# TsaE minibinder: the helical face and its mutations

The binder covers a broad, mostly nonpolar surface of the target, built from strands and helices and edged by loops that carry several acidic residues. The target is tRNA threonylcarbamoyladenosine biosynthesis protein TsaE from Aeriscardovia sp., and the binder is a 66-residue helical minibinder. Structures and binding outcomes on this page are computed, not measured.

Target sequence: MAEEVKVKTCGVRETKKLGAILAPFLSPGDLLILRGPLGAGKTTFTQGLGEGLEAERPIISPTFTLAREVKVKFKGGREGLLIHVDAWRLKAQGGDIFEEFEALGIEDDFEGNSALVVAEWGDGVAEALSDRILYVDFARDPEKESERLISFTPKGFRALGDFKKKAEEVFGNSVD

Starting binder sequence: SISDEDLLLLIVVFKAFPGPSRRAFKAFERLLEELNEEQREIVRRAFPDEFEERMEEFRAERRARQ

Computed backbone of the complex, before any changes:
Amino acid sequence: MAEEVKVKTCGVRETKKLGAILAPFLSPGDLLILRGPLGAGKTTFTQGLGEGLEAERPIISPTFTLAREVKVKFKGGREGLLIHVDAWRLKAQGGDIFEEFEALGIEDDFEGNSALVVAEWGDGVAEALSDRILYVDFARDPEKESERLISFTPKGFRALGDFKKKAEEVFGNSVD
Amino acid sequence: SISDEDLLLLIVVFKAFPGPSRRAFKAFERLLEELNEEQREIVRRAFPDEFEERMEEFRAERRARQ
């Protein structure tokens, strides 16, 4: 059975819009795992999620932290957090693990709201940690520089039918 | 041992989600035994002393469902 939804986007604006379209279908306790090469649109998409969740601040790439929490509003106006996790520095730099985890604020708890976690990796351990995962895969087209193919694959997650219908209203035949 | 990246996601998930899922609980128990000394210290600092109490409550709840 095909539970996957695929969307072609062209440029930053469309990739951000797609994130905003998905946002109302997300709930606290969801784990999103974003996969794809550097520059494939993962952070742009997450910025769109933030916009769709009415984030108090724009989503920006962490400069000196591995995780960043932002206050958001889920469906029905319920307040919560989007926690954006990006371990690129740990993977790419081979830096001092204690320094990186201290920058995270490892001893601090997140603010006391329920959260959505969006991680720009972690598929190797995600299924061990969560029963409710949405995989989002980003691929480039080598012949169409601005085009992205973004695939949504639920794992214990909710059915994507309503999301797909909403995406079709905006992207038409670019949705499969 | 687990990678530092995977340890990061584990810590974030356990801090962000109220009450771990059955799967996450089992995975976390298993992963704790695979930590090296440095990673074990990170986990100890990340989670307060009541972590063991929460884990035991979860185990007891699981047993009661059988």

Helix 1 of the binder supplies most of the contact. Its Leu7, Leu8 and Ile11 meet target Phe101, Leu9 sits by target Val125 and Leu129, and Val12 lies against target Val85 and Val117. Phe17, in the loop that follows, reaches target Leu31. Each candidate below mutates the parent, meaning the best design so far by prediction.

## Ala24 to threonine

This mutation puts threonine in place of Ala24, on helix 2. The alanine only grazes target Ala128. With threonine at 24, the overall complex seems more tightly bound in the prediction, and this candidate becomes the parent. Thr24 now rests against target Ser130 and Asp131. A likely reason is that a small polar side chain suits this polar edge better than a bare methyl group.

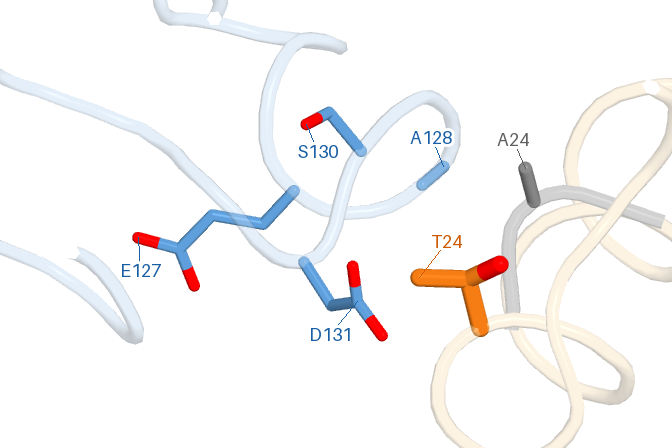
Threonine in place of Ala24 (orange; old side chain gray) near target Glu127, Ala128, Ser130 and Asp131 (blue), with the old binder laid onto the new pose. Each close-up shows one of several predicted models, with close polar atoms joined by dashes; some don't hold up in repeat predictions, and the text doesn't count them.

## Ile42 to leucine

Leucine replaces Ile42 on helix 3, where the isoleucine touches target Ile97, Phe98 and Phe101. The leucine variant is thought to leave this binder just as able to bind the target, by prediction, so the parent stays. Leu42 meets the same three residues, presumably because the two side chains match in size and greasiness.

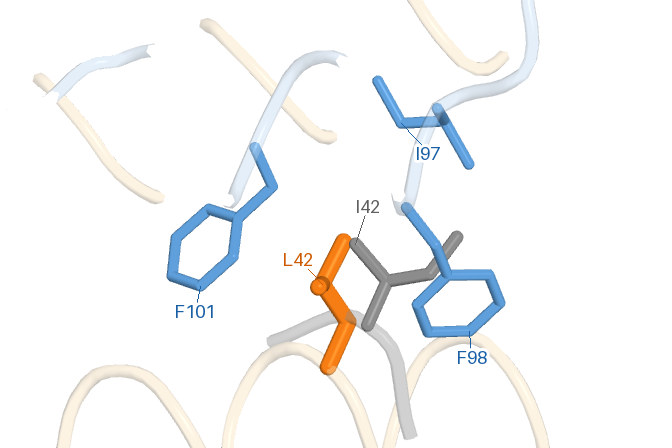
Leucine in place of Ile42, with target Ile97, Phe98 and Phe101.

## Phe14 to leucine

Leucine replaces Phe14 on helix 1, a residue with no lasting contact to the target. The predicted effect of this mutation on binding is positive, and the candidate becomes the parent. Leu14 does not touch the target either. Nearby, Ile11 gains target Leu104, while Leu10 loses Leu129 and Lys15 loses Phe110. These mixed changes do not explain the gain.

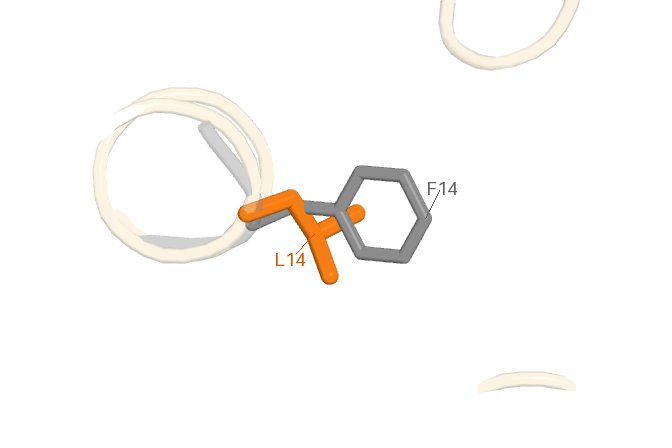
Leucine in place of Phe14, with no target residue close enough to be drawn.

## Asp4 to glycine, Leu7 to tyrosine, Phe28 to lysine

Three mutations arrive together: glycine for Asp4, tyrosine for Leu7 and lysine for Phe28. In the parent these residues touch target Ile97, Phe101 and Leu129 respectively. The trio, compared with the parent, is predicted to reduce affinity for the target by a large margin, and the parent stays. The modelled complex is too uncertain for new contacts to be read. Lysine would bring charge to a nonpolar contact, but the three effects cannot be separated.

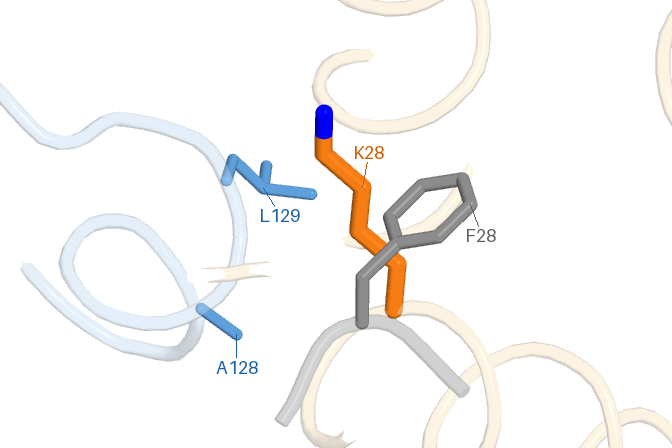
Lysine in place of Phe28, near target Ala128 and Leu129.

## Leu10 to isoleucine, Lys15 to arginine, Ala27 to glycine

Here isoleucine replaces Leu10, arginine replaces Lys15 and glycine replaces Ala27. Leu10 brushes target Leu129, Lys15 touches Ile106 and forms a salt bridge with Asp108, and Ala27 sits on Ala128. Curator note — with all three in place, the binder plausibly binds the target much worse, by prediction; the parent stays. Ile10 meets Leu129 more fully. Arg15 keeps Ile106 and hydrogen-bonds to its backbone, but the salt bridge is gone, and Gly27 has little left to offer Ala128. Which change does the harm is unclear.

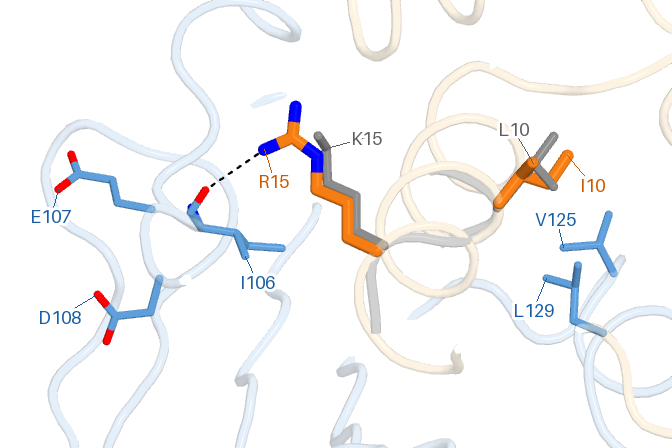
Arginine in place of Lys15 and isoleucine in place of Leu10, with target Ile106, Glu107, Asp108, Val125 and Leu129.

## Leu9 to tyrosine, Thr24 to glutamine, Arg54 to isoleucine

Tyrosine replaces Leu9, glutamine replaces Thr24 and isoleucine replaces Arg54. Leu9 lies against target Gly122, Val125 and Leu129, Thr24 against Ser130 and Asp131, and Arg54 has no steady contact. If the binder is given these three mutations, it will likely bind the target far worse, by prediction, so the parent stays. Tyr9 turns to a different set, including Val85, Ala119 and Trp121, and gives up Val125 and Leu129. Gln24 reaches the backbone of Leu129. The larger side chain at 9 may be a poor fit, though the trio hides its share.

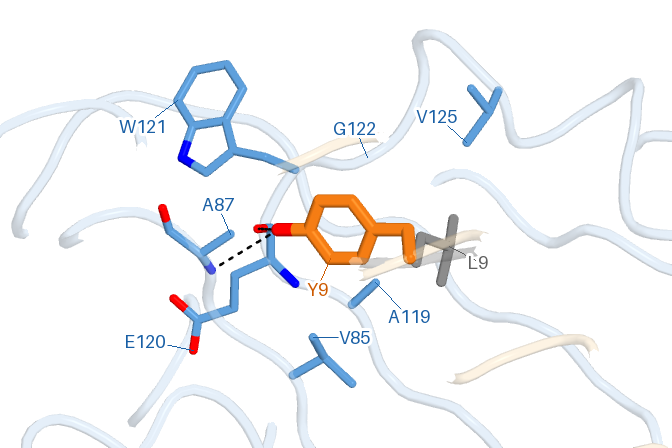
Tyrosine in place of Leu9, among target Val85, Ala87, Ala119, Glu120, Trp121, Gly122 and Val125.

## Leu10 to isoleucine

Isoleucine replaces Leu10 alone, a residue that only brushes target Leu129. With isoleucine at 10, the overall complex seems more loosely bound in the prediction, and the parent stays. Ile10 actually sits more firmly on Leu129, while Ile11 loses Leu104. The local contact improves as the prediction worsens, so contacts at 10 do not account for the result.

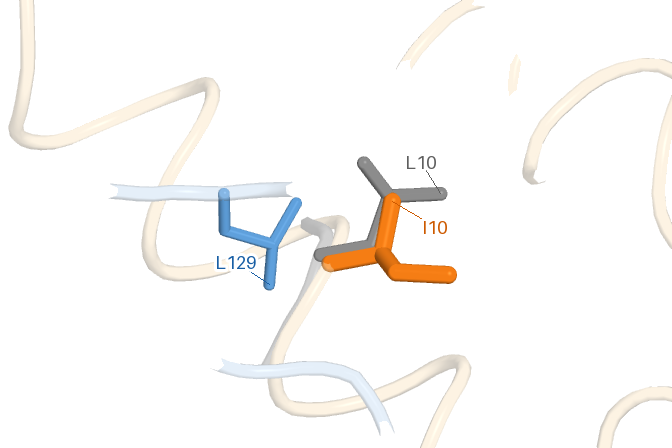
Isoleucine in place of Leu10, beside target Leu129.

## Glu41 to methionine

Methionine replaces Glu41 on helix 3, which rests against target Phe98. The methionine variant is thought to leave this binder just as able to bind the target, by prediction; the parent stays. Met41 keeps Phe98, and Ile11 loses Leu104. The charge at 41 seems to matter little, perhaps because either side chain is long enough to cover Phe98.

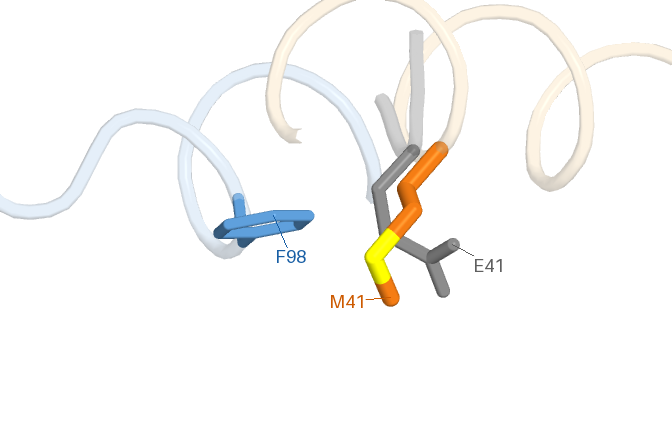
Methionine in place of Glu41, beside target Phe98.

## Leu7 to threonine, Leu9 to lysine, Leu10 to phenylalanine

Three helix 1 leucines change at once: Leu7 to threonine, Leu9 to lysine and Leu10 to phenylalanine. Leu7 meets target Phe101, Leu9 meets Gly122, Val125 and Leu129, and Leu10 grazes Leu129. The predicted effect of the trio on binding is strongly negative, and the parent stays. The model does not settle on a reliable placement, so no new contacts can be given. Lysine's charge is probably unwelcome beside Val125 and Leu129, but the trio does not isolate it.

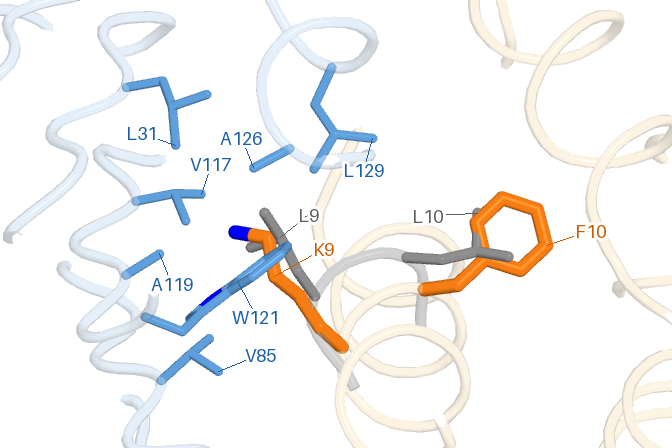
Lysine in place of Leu9 and phenylalanine in place of Leu10, with target residues including Leu31, Val85, Val117, Trp121 and Leu129.

## Leu10 to isoleucine, Val12 to alanine, Pro18 to alanine

Isoleucine replaces Leu10, and alanine replaces both Val12 and Pro18. Leu10 brushes target Leu129, Val12 touches Val85, Ile106 and Val117, and Pro18 touches Asn113. The trio, compared with the parent, is predicted to reduce affinity for the target greatly; the parent stays. The binder shifts. Ala12 keeps none of its old partners and meets only Leu66, while Leu7 loses Phe101. Alanine may be too small to fill the space at 12, though the other two changes cloud this.

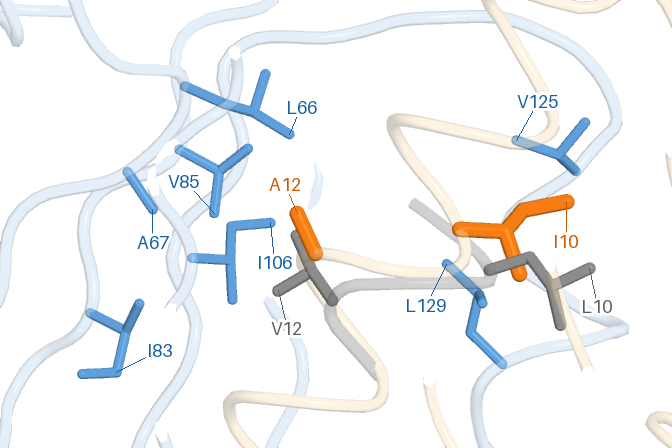
Alanine in place of Val12 and isoleucine in place of Leu10, with target Leu66, Ala67, Ile83, Val85, Ile106, Val125 and Leu129.

## Asp4 to asparagine, Leu10 to isoleucine, Phe17 to isoleucine

Asparagine replaces Asp4, isoleucine replaces Leu10 and isoleucine replaces Phe17. Asp4 touches target Ile97, Leu10 grazes Leu129, and Phe17 covers Gly29, Leu31 and Val117. Curator note — with these in place, the binder plausibly binds the target much worse, by prediction; the parent stays. Asn4 keeps Ile97 and Ile10 settles on Leu129, but Ile17 loses Leu31. The smaller side chain may cover less of this nonpolar patch, though its share of the loss is unresolved.

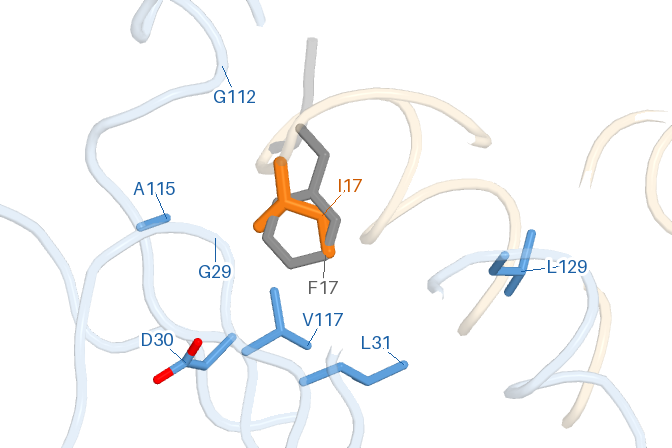
Isoleucine in place of Phe17, near target Gly29, Asp30, Leu31, Gly112, Ala115, Val117 and Leu129.

## Asp4 to glutamate, Glu50 to valine, Arg54 to alanine

Glutamate replaces Asp4, valine replaces Glu50 and alanine replaces Arg54. Asp4 touches target Ile97, Glu50 only skims Phe110, and Arg54 has no steady partner. If the binder is given this trio, it will likely bind the target far worse, by prediction, and the parent stays. Glu4 adds Leu90 to Ile97, Val50 loses its slight contact, and binder Ser21 loses its hydrogen bond to Asp131. These modest changes do not explain so large a drop.

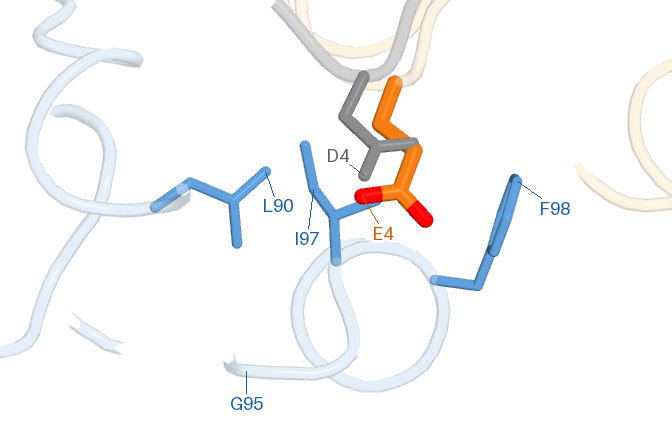
Glutamate in place of Asp4, with target Leu90, Gly95, Ile97 and Phe98.

## Phe17 to glutamate

Glutamate replaces Phe17 alone, removing the aromatic ring that covers target Gly29, Leu31 and Val117. With glutamate at 17, the overall complex seems far more loosely bound in the prediction; the parent stays. The binder shifts, and Glu17 merely skims Asn113. A charged side chain is probably a poor substitute on this nonpolar patch.

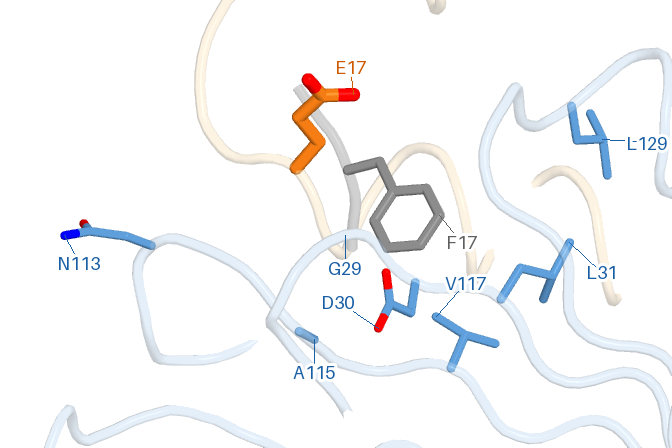
Glutamate in place of Phe17, near target Gly29, Asp30, Leu31, Asn113, Ala115, Val117 and Leu129.

## Thr24 to valine

Valine replaces Thr24, which rests on target Ser130 and Asp131. The valine variant is thought to leave this binder less able to bind the target, by prediction, so the parent stays. Val24 keeps both residues and adds Leu129. Since valine is close to threonine in size, the loss of polarity is a plausible cause.

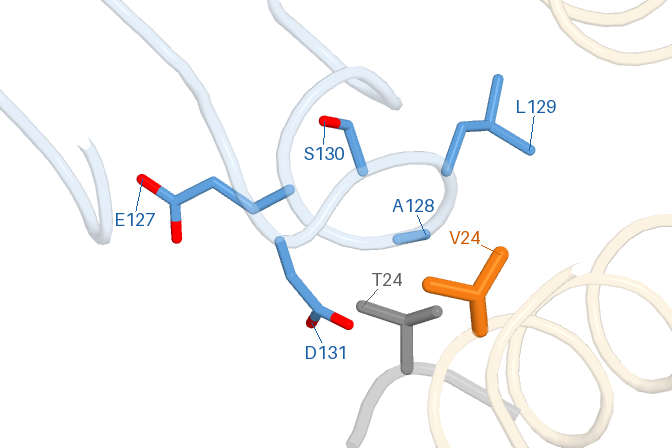
Valine in place of Thr24, with target Glu127, Ala128, Leu129, Ser130 and Asp131.

## Leu7 to glutamate

Glutamate replaces Leu7, which lies against target Phe101. The predicted effect of this mutation on binding is strongly negative, and the parent stays. Glu7 meets Ile97 instead, and neighboring Leu8 loses Phe101 and Leu104. Placing a negative charge in this nonpolar area is the likely problem.

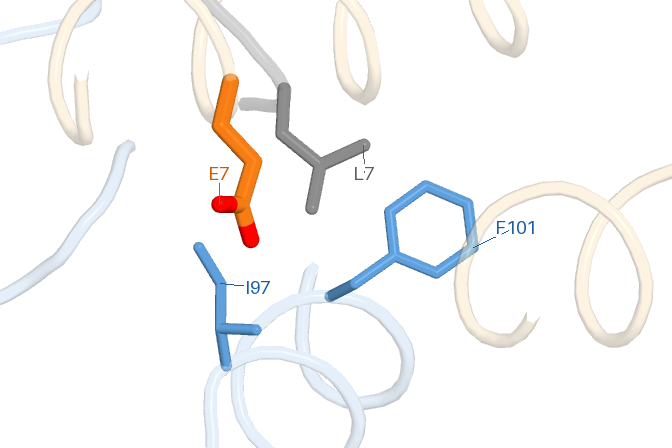
Glutamate in place of Leu7, with target Ile97 and Phe101.

## Leu9 to glycine

Glycine replaces Leu9, which touches target Gly122, Val125 and Leu129. Glycine at 9, compared with the parent, is predicted to reduce affinity for the target greatly; the parent stays. Gly9 only skims Trp121 and Leu129. With no side chain, it probably leaves the nonpolar surface uncovered.

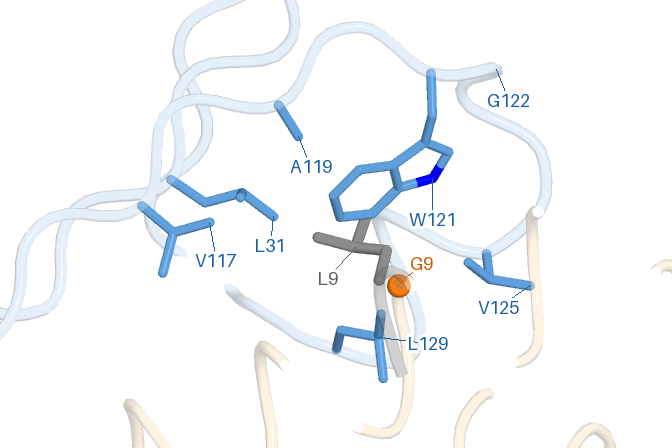
Glycine in place of Leu9, among target Leu31, Val117, Ala119, Trp121, Gly122, Val125 and Leu129.

## Thr24 to tyrosine

Tyrosine replaces Thr24, again at the contact with target Ser130 and Asp131. Curator note — with tyrosine in place, the binder plausibly binds the target much worse, by prediction; the parent stays. Tyr24 makes only faint contact with Ala128, Leu129 and Ser130, and Phe17 loses Leu31. The ring is probably too bulky here.

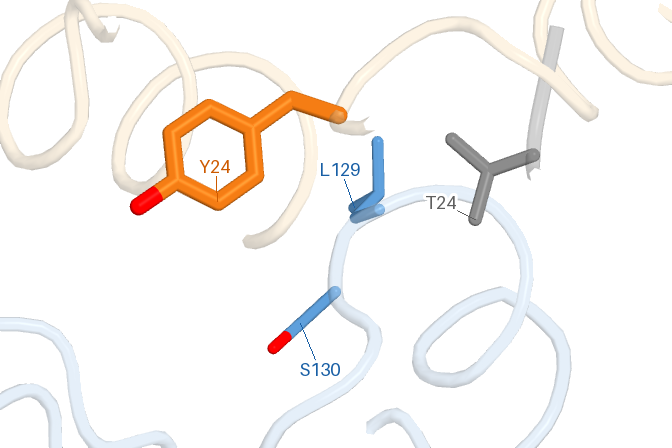
Tyrosine in place of Thr24, with target Leu129 and Ser130 and the old binder laid onto the new pose.

## Lys15 to arginine, Ala46 to phenylalanine, Glu50 to arginine

Arginine replaces Lys15, phenylalanine replaces Ala46 and arginine replaces Glu50. Lys15 touches target Ile106 and pairs with Asp108, Ala46 has no steady contact, and Glu50 skims Phe110. If the binder is given these three mutations, it will likely bind the target better, by prediction, and the candidate becomes the parent. Arg15 trades the salt bridge for a hydrogen bond to the backbone of Ile106, Phe46 lies against Phe101, and Arg50 lightly touches Phe110, Glu111 and Gly112. The new aromatic contact may help, but the trio does not show which mutation matters.

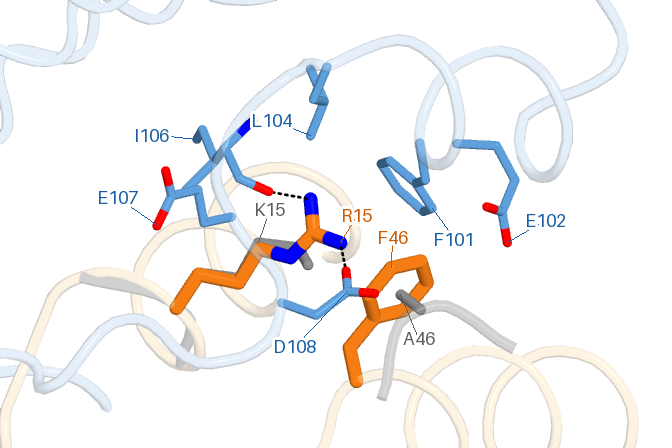
Arginine in place of Lys15 and phenylalanine in place of Ala46, with target Phe101, Glu102, Leu104, Ile106, Glu107 and Asp108.

## The best design

This last parent is the overall best, predicted to bind far better than the starting design. It carries leucine at 14, arginine at 15, threonine at 24, phenylalanine at 46 and arginine at 50.

Final binder sequence: SISDEDLLLLIVVLRAFPGPSRRTFKAFERLLEELNEEQREIVRRFFPDRFEERMEEFRAERRARQ

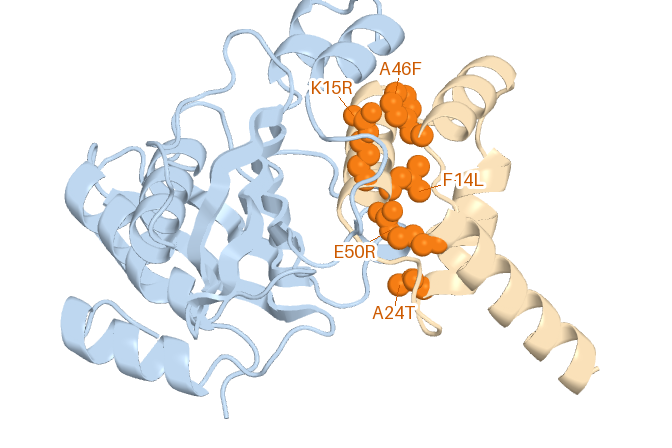
The whole final complex, with the target in pale blue, the binder in pale orange and the side chains that differ from the start as orange spheres.

## What this target wants from a binder

The predictions favor a nonpolar helix 1 face. Leucine at 7 and 9 carries much of it: glutamate at 7 and glycine at 9 are each predicted to be very costly alone, and the other replacements there fail only in company. Leucine is also preferred at 10, although the contacts do not say why. Phe17 should stay large and nonpolar, as glutamate there is predicted to be strongly harmful; isoleucine is untested on its own.

Position 24 favors a small polar side chain. Threonine is predicted to beat alanine, valine and tyrosine, while glutamine is tested only alongside other changes. Helix 3 looks more forgiving, with leucine accepted at 42 and methionine at 41. Leucine at 14 is favored without touching the target.

Some questions stay open. Arginine at 15 appears in one trio predicted to be poor and another predicted to be good, so its own value is unknown, as are those of Phe46 and Arg50. Changes at 4 and 12 come only in groups. The safest reading is to avoid charge or lost bulk along the nonpolar face, and to avoid bulk at 24.